# Tuning a minibinder against an Hsp20/alpha crystallin family protein

Target, an Hsp20/alpha crystallin family protein: MEIERRILKATWGYNGNLEPLYEVEDEDDEILVTFDLPCVRKEDVEINTTKDTVEVIAKMSNAVCWERWGVVQKEISFQSFRRQIRLPEPVEPGKAHASLKNGILRITLPKTKRKVLISIE

Starting minibinder: NSDEDAEDIAWRKRRIRTLVAEYVRVAQRVDDLERSPDRSAETRETLRELREKLIFLVVYIILMAAML

Modelled complex:
Amino acid sequence: MEIERRILKATWGYNGNLEPLYEVEDEDDEILVTFDLPCVRKEDVEINTTKDTVEVIAKMSNAVCWERWGVVQKEISFQSFRRQIRLPEPVEPGKAHASLKNGILRITLPKTKRKVLISIE
Amino acid sequence: NSDEDAEDIAWRKRRIRTLVAEYVRVAQRVDDLERSPDRSAETRETLRELREKLIFLVVYIILMAAML
């Protein structure tokens, strides 16, 4: 069953946003956050990072999605992906970096390095 | 390059399988609720939310598959 493009567009615009799937990998020196952002151009992604949160806002480009489908679907559209997550450990926002490839946004967040010597009386 | 693309394709296929499994689970719940004689406002609201989730899952699966 294929739903008309107009119907799909109206349904997708219900609240204007889709919460993307994500994964968090907690490594020794860094946290890797991955979002699935199909049909999103790098220039349409905004990443906001604090010491304990990451927020992604991404507007979908119908032109990108259309080119990939070719003969199957002319156009699929909705307004944006948006999601904010809390990080398991503090990070250095100024040292974060990200890449978007094949619809996969990977954000690398170096942890705040701290060495704690705990003494017992 | 082709090694990185293969890893990304495998990642996307795994996510599609996850979304399809969730779709099946939610669709079963919708079917169960639709067959139930329960007509409470709570059940109707739950049914509405689950139907919206099915639509979003279908859309997400389509978008993910378009990247293959």

All structures and binding effects described here came from computational predictions of the complex, not from measurements.

## 1. L63V

The first candidate shortened L63, which sat in the binder's second helix against the target's P38, M60 and F78. Computed binding went down sharply, and no reliable pose emerged. Valine probably could not reach far enough into this hydrophobic patch, and its branching near the backbone also suits helices less well.

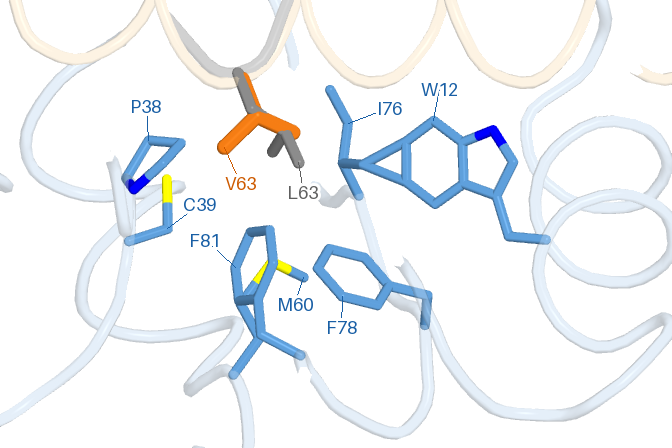
L63V overlaid on the template's pose near target P38, M60 and F78, with the old side chain gray, the new one orange and target residues blue. Dashes in these pictures mark polar contacts in a single prediction; the text follows the consensus of the predictions, so the two can differ.

## 2. M67F

Near the end of the same helix, binder M67 rested on target P38 and N102. With phenylalanine there, predicted affinity was lower. The ring touched P38 and C39 but left N102, and binder R15 lost a hydrogen bond to the backbone of target Y22. A rigid ring may fit this partly polar site less easily than a flexible chain.

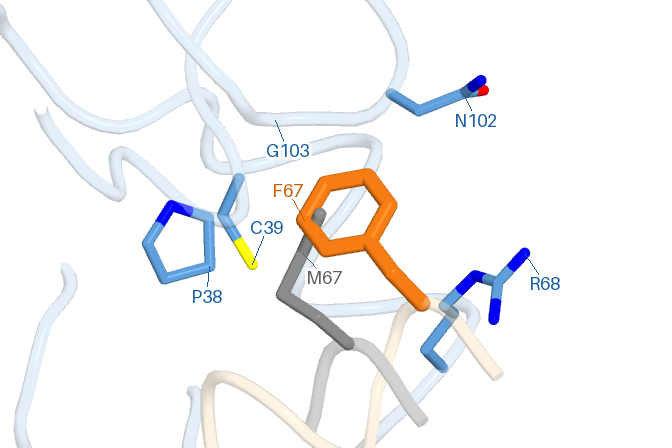
M67F beside target P38, C39 and N102.

## 3. Y60I

Binder Y60 lay against target P20, P38 and F81 and hydrogen-bonded to the backbone of L21 and D36. Replacing it with isoleucine was predicted to diminish binding greatly, leaving the binder's placement uncertain. Isoleucine has neither the broad ring nor the hydroxyl, so packing and polar anchoring were probably lost together.

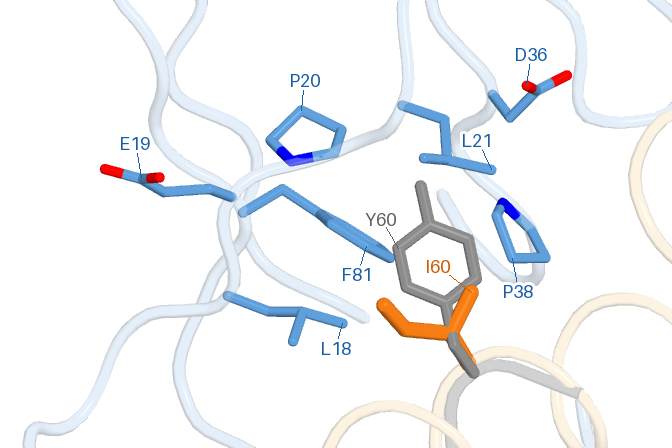
Y60I overlaid on the template's pose among target P20, L21, D36, P38 and F81.

## 4. L63E

This candidate put glutamate in place of the binder leucine that contacted target P38, M60 and F78. Predicted affinity was far lower, with no dependable pose. Burying a carboxylate among nonpolar groups is costly, so together with L63V this suggested that the site needed both reach and hydrophobicity.

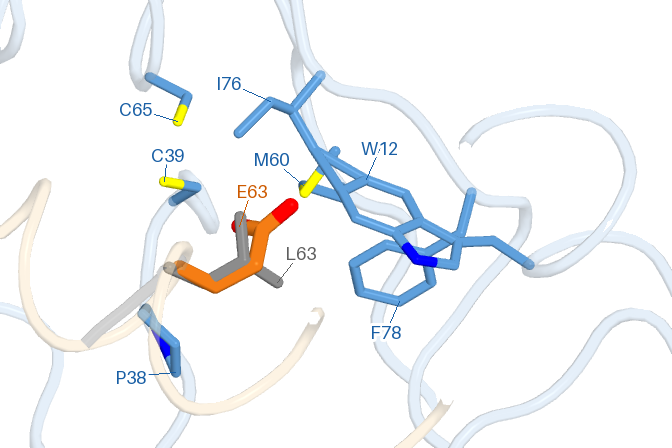
L63E overlaid on the template's pose near target P38, M60 and F78.

## 5. D8S

In the binder's first helix, D8 formed a salt bridge with target R106, hydrogen-bonded to N102 and touched I104. Serine sent computed binding steeply down, and the complex could not be modelled with confidence. Being short and uncharged, it presumably could not sustain that polar network.

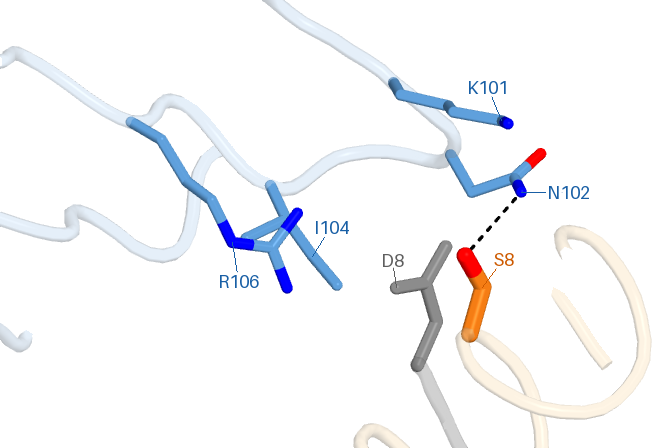
D8S beside target N102, I104 and R106.

## 6. R48I+E52A+L63H+A66S

Binder R48 had no consistent partner, while E52 touched target Y14, L63 occupied its hydrophobic patch and A66 met target W69. Together these replacements were predicted to diminish binding severely, and no trustworthy pose was found. The polar histidine at 63 was a plausible culprit given the earlier results there, but its effect could not be separated from the others.

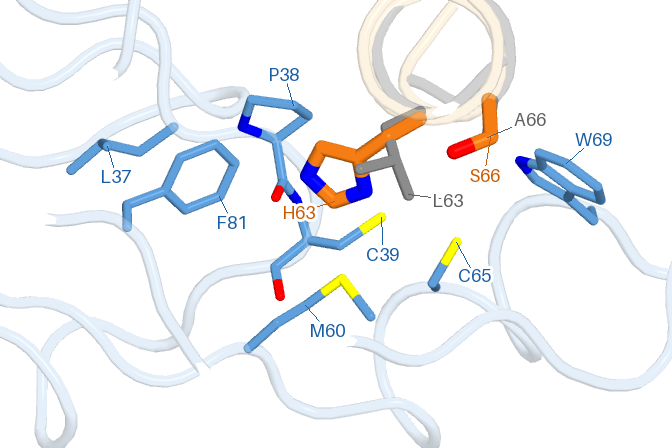
L63H and A66S overlaid on the template's pose near target P38, M60 and W69.

## 7. R12I

Binder R12 donated a hydrogen bond to the backbone of target N102. With isoleucine, computed binding went up, and this candidate became the template. I12 only grazed target N102 and I104, and binder R15 lost its backbone hydrogen bond to target Y22, so the contacts did not explain the gain. Removing a positive charge near the target's K101 and R106 may have helped.

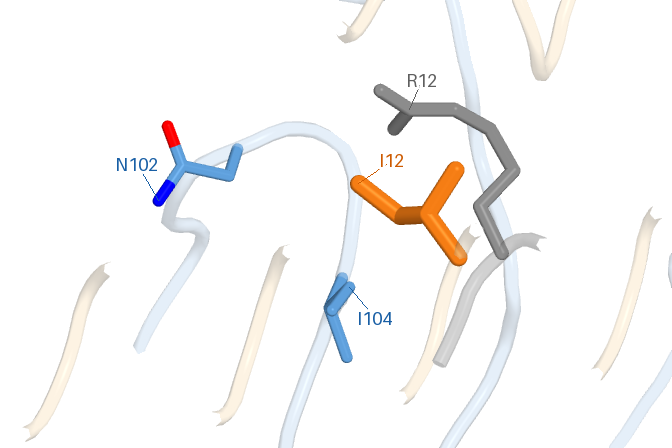
R12I beside target N102 and I104.

## 8. D8R+R15P+K53H+A66L

Binder D8 paired with target R106, and R15 with E23 and D36. Binder K53 hydrogen-bonded to the backbone of target I7, L8 and A10, while A66 touched W69. The candidate's predicted affinity was much lower, and its pose was unresolved. Charge reversal facing R106 and a proline within a helix were both likely liabilities, though neither was tested alone.

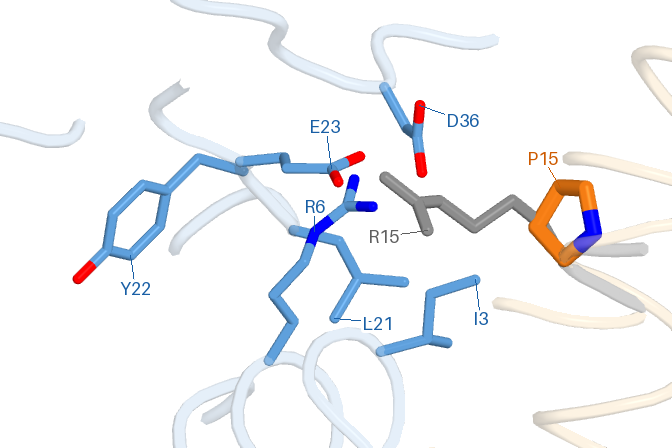
R15P near target L21, E23 and D36.

## 9. M67E

Here glutamate replaced the binder methionine lying on target P38 and N102. Computed binding was essentially unchanged, so the template kept M67. E67 retained those contacts, added target G103 and hydrogen-bonded to the backbone of C39 and G103. The new bonds may have just repaid the cost of stripping water from a charged group.

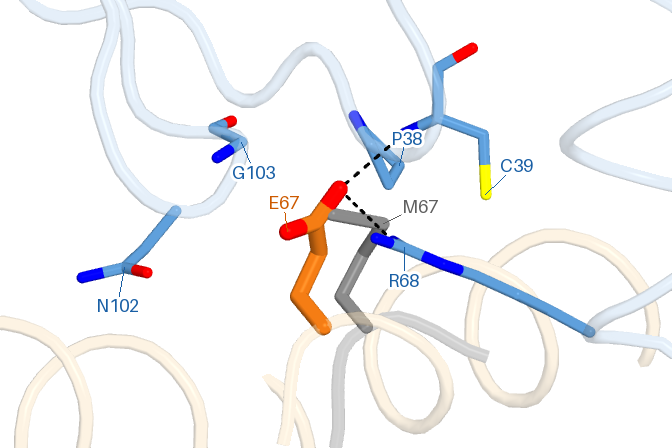
M67E among target P38, C39, N102 and G103.

## 10. R15K+Y60F+A66F+M67F

Binder R15 bridged to target E23 and D36, and Y60 bonded to the backbone of L21 and D36. Binder A66 contacted target W69, and M67 contacted P38 and N102. Computed binding went down a long way, with no credible pose. Losing the tyrosine hydroxyl could have mattered, but M67F had already been unfavorable alone, and the other replacements may have contributed too.

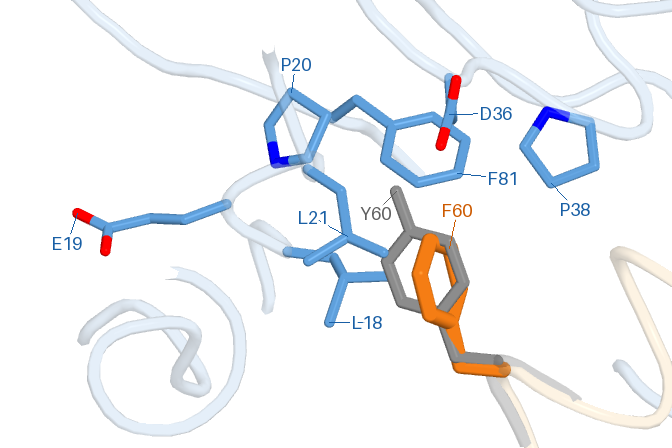
Y60F overlaid on the template's pose near target P20, L21, D36 and P38.

## 11. V58A

V58, in the binder's second helix, had no lasting contact with the target. Trimming it to alanine was predicted to boost binding, and V58A joined R12I in the template. A58 touched target I7, while binder F56 lost contact with target W12. The smaller side chain may have let the target's helix approach more closely, and alanine also favors helical structure.

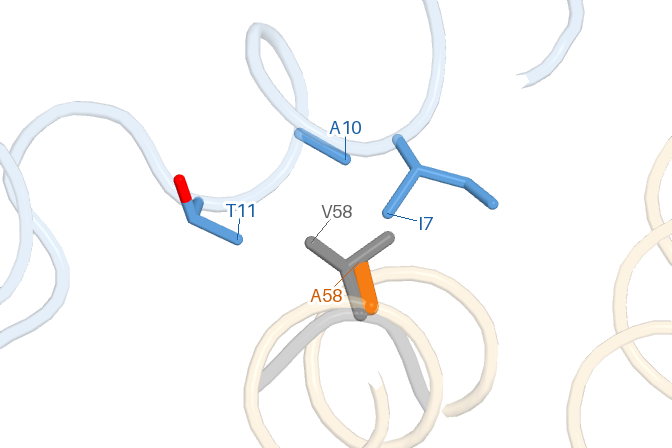
V58A near target I7, A10 and T11, with the previous binder overlaid on the new pose.

## 12. D8W

Tryptophan took the place of binder D8, the partner of target N102 and R106. Predicted affinity was far lower. The ring lay against target K101, I104 and R106 but made neither the salt bridge nor the hydrogen bond. Binder D5 and W11 also lost hydrogen bonds to target N102 and D36, respectively, although binder F56 regained target W12. As with serine, the missing carboxylate was the likely problem, and added bulk did not compensate.

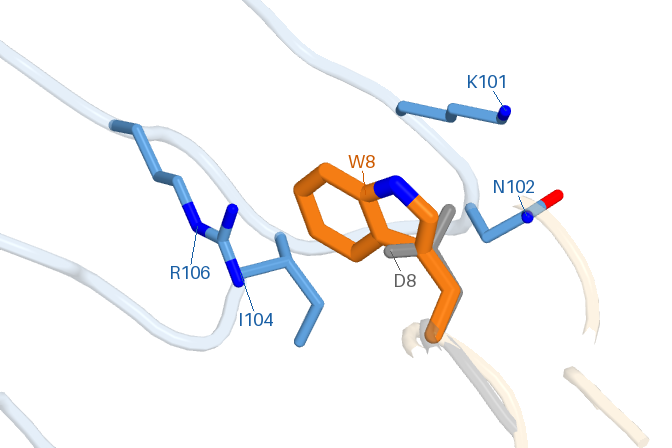
D8W beside target K101, N102, I104 and R106, with the previous binder overlaid on the new pose.

## 13. R14N

Binder R14 formed a salt bridge with target E23. When it became asparagine, computed binding went down. N14 found no steady partner, probably because it lacked arginine's length and charge, and a new contact between binder F56 and target A10 did not make up the difference.

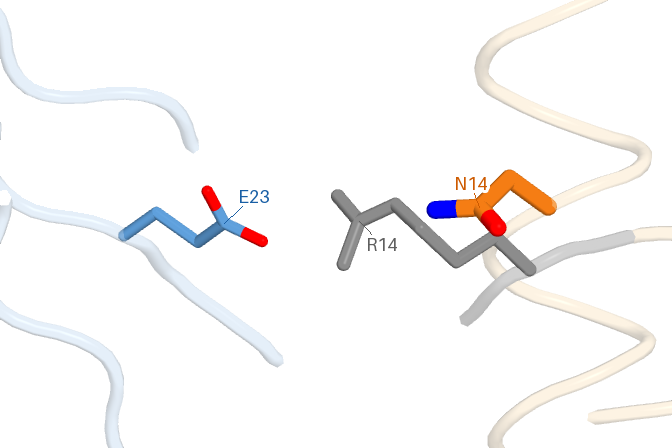
R14N near target E23.

## 14. I12F

The template's I12 made only glancing contact with target N102 and I104. Phenylalanine there was predicted to diminish binding substantially. F12 pressed against target N102, G103 and I104, and the pose shifted. Binder I55 picked up target I76, but binder R14 lost its salt bridge to E23 and R15 slipped off L21. The ring apparently won its local contacts by displacing the helix from more useful ones.

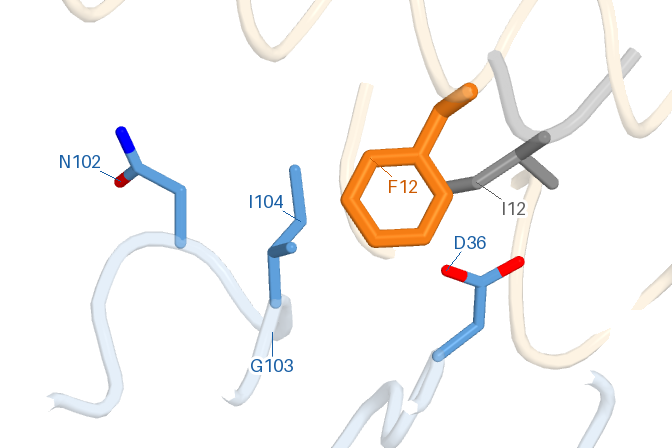
I12F beside target N102, G103 and I104.

## 15. R44L+E52D+F56Y+M67E

In the template, binder R44 and E52 had no regular target partners, and F56 rested on target L18 and L21. Binder M67 touched target P38 and N102, and its backbone hydrogen-bonded to R68. Predicted affinity was higher, and all of these replacements were carried forward.

The pose shifted, and binder Y56 added target A10, T11 and W12, along with a hydrogen bond to the backbone of E19. Binder D52 formed a salt bridge with target R68 and met W12 through packing and a backbone hydrogen bond. E67 bonded to the backbone of target C39, while L44 stayed uninvolved. Binder R15 also reached target I3, and binder L19 and E22 reached I7. Y56 and D52 were plausible contributors, since M67E alone had been neutral on an earlier template, but neither was isolated.

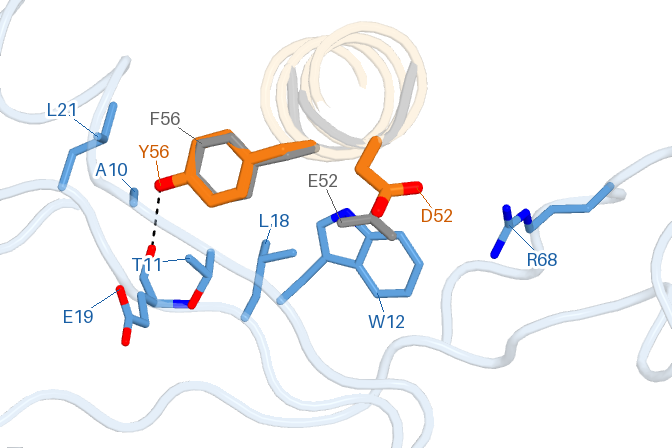
F56Y and E52D near target W12, L18, E19 and R68, with the previous binder overlaid on the new pose.

## 16. D5L

Binder D5 hydrogen-bonded to target N102. With leucine in its place, computed binding went down, and the template stayed as it was. L5 merely brushed N102, and although binder I62 gained target V72, binder D52 lost its contacts with W12 and R68. The absent hydrogen bond was a likely factor, while the distant changes had no obvious cause.

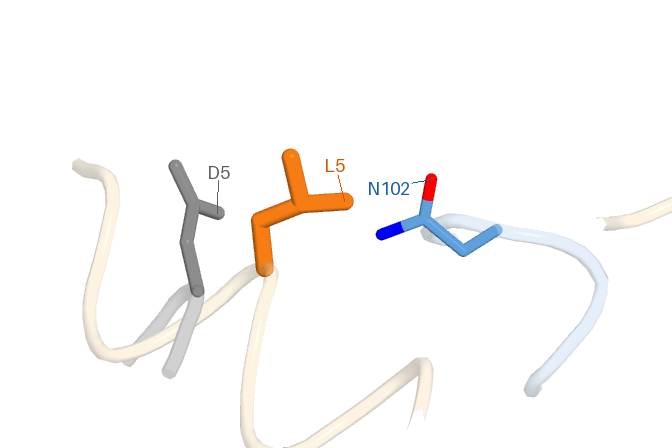
D5L beside target N102.

## The best design and what the target wants

The best design was candidate 15, carrying R12I+R44L+E52D+F56Y+V58A+M67E. Its interface was confidently modelled, and its predicted affinity was far higher than the starting design's.

Final minibinder: NSDEDAEDIAWIKRRIRTLVAEYVRVAQRVDDLERSPDRSAETLETLRELRDKLIYLAVYIILMAAEL

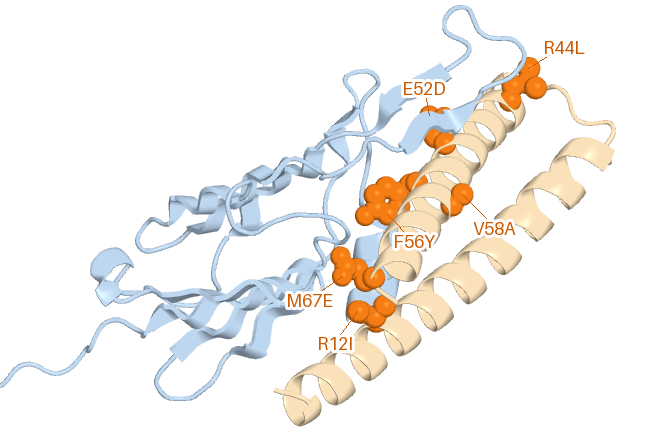
The final complex, with the target pale blue, the binder pale orange and side chains that differ from the start as orange spheres.

On the binder's first helix, the predictions favored polar and charged partners: aspartate at 5 and 8 for the target's N102 and R106, and arginine at 14 for its E23. Binder R15 also paired with target E23 and D36, though it was never replaced alone. Position 12 did best with a compact hydrophobic residue.

On the second helix, they favored leucine at 63 against the target's P38 and M60, tyrosine at 60 for both packing and backbone hydrogen bonds, and a small residue at 58. Flexible methionine or glutamate suited 67. Y56 and D52 extended the interface around target W12, but were supported only as part of a combination.

The predictions argued against shortening or charging binder position 63, giving up the tyrosine at 60, removing the charges at 5, 8 or 14, and placing bulky rings at 8, 12 or 67.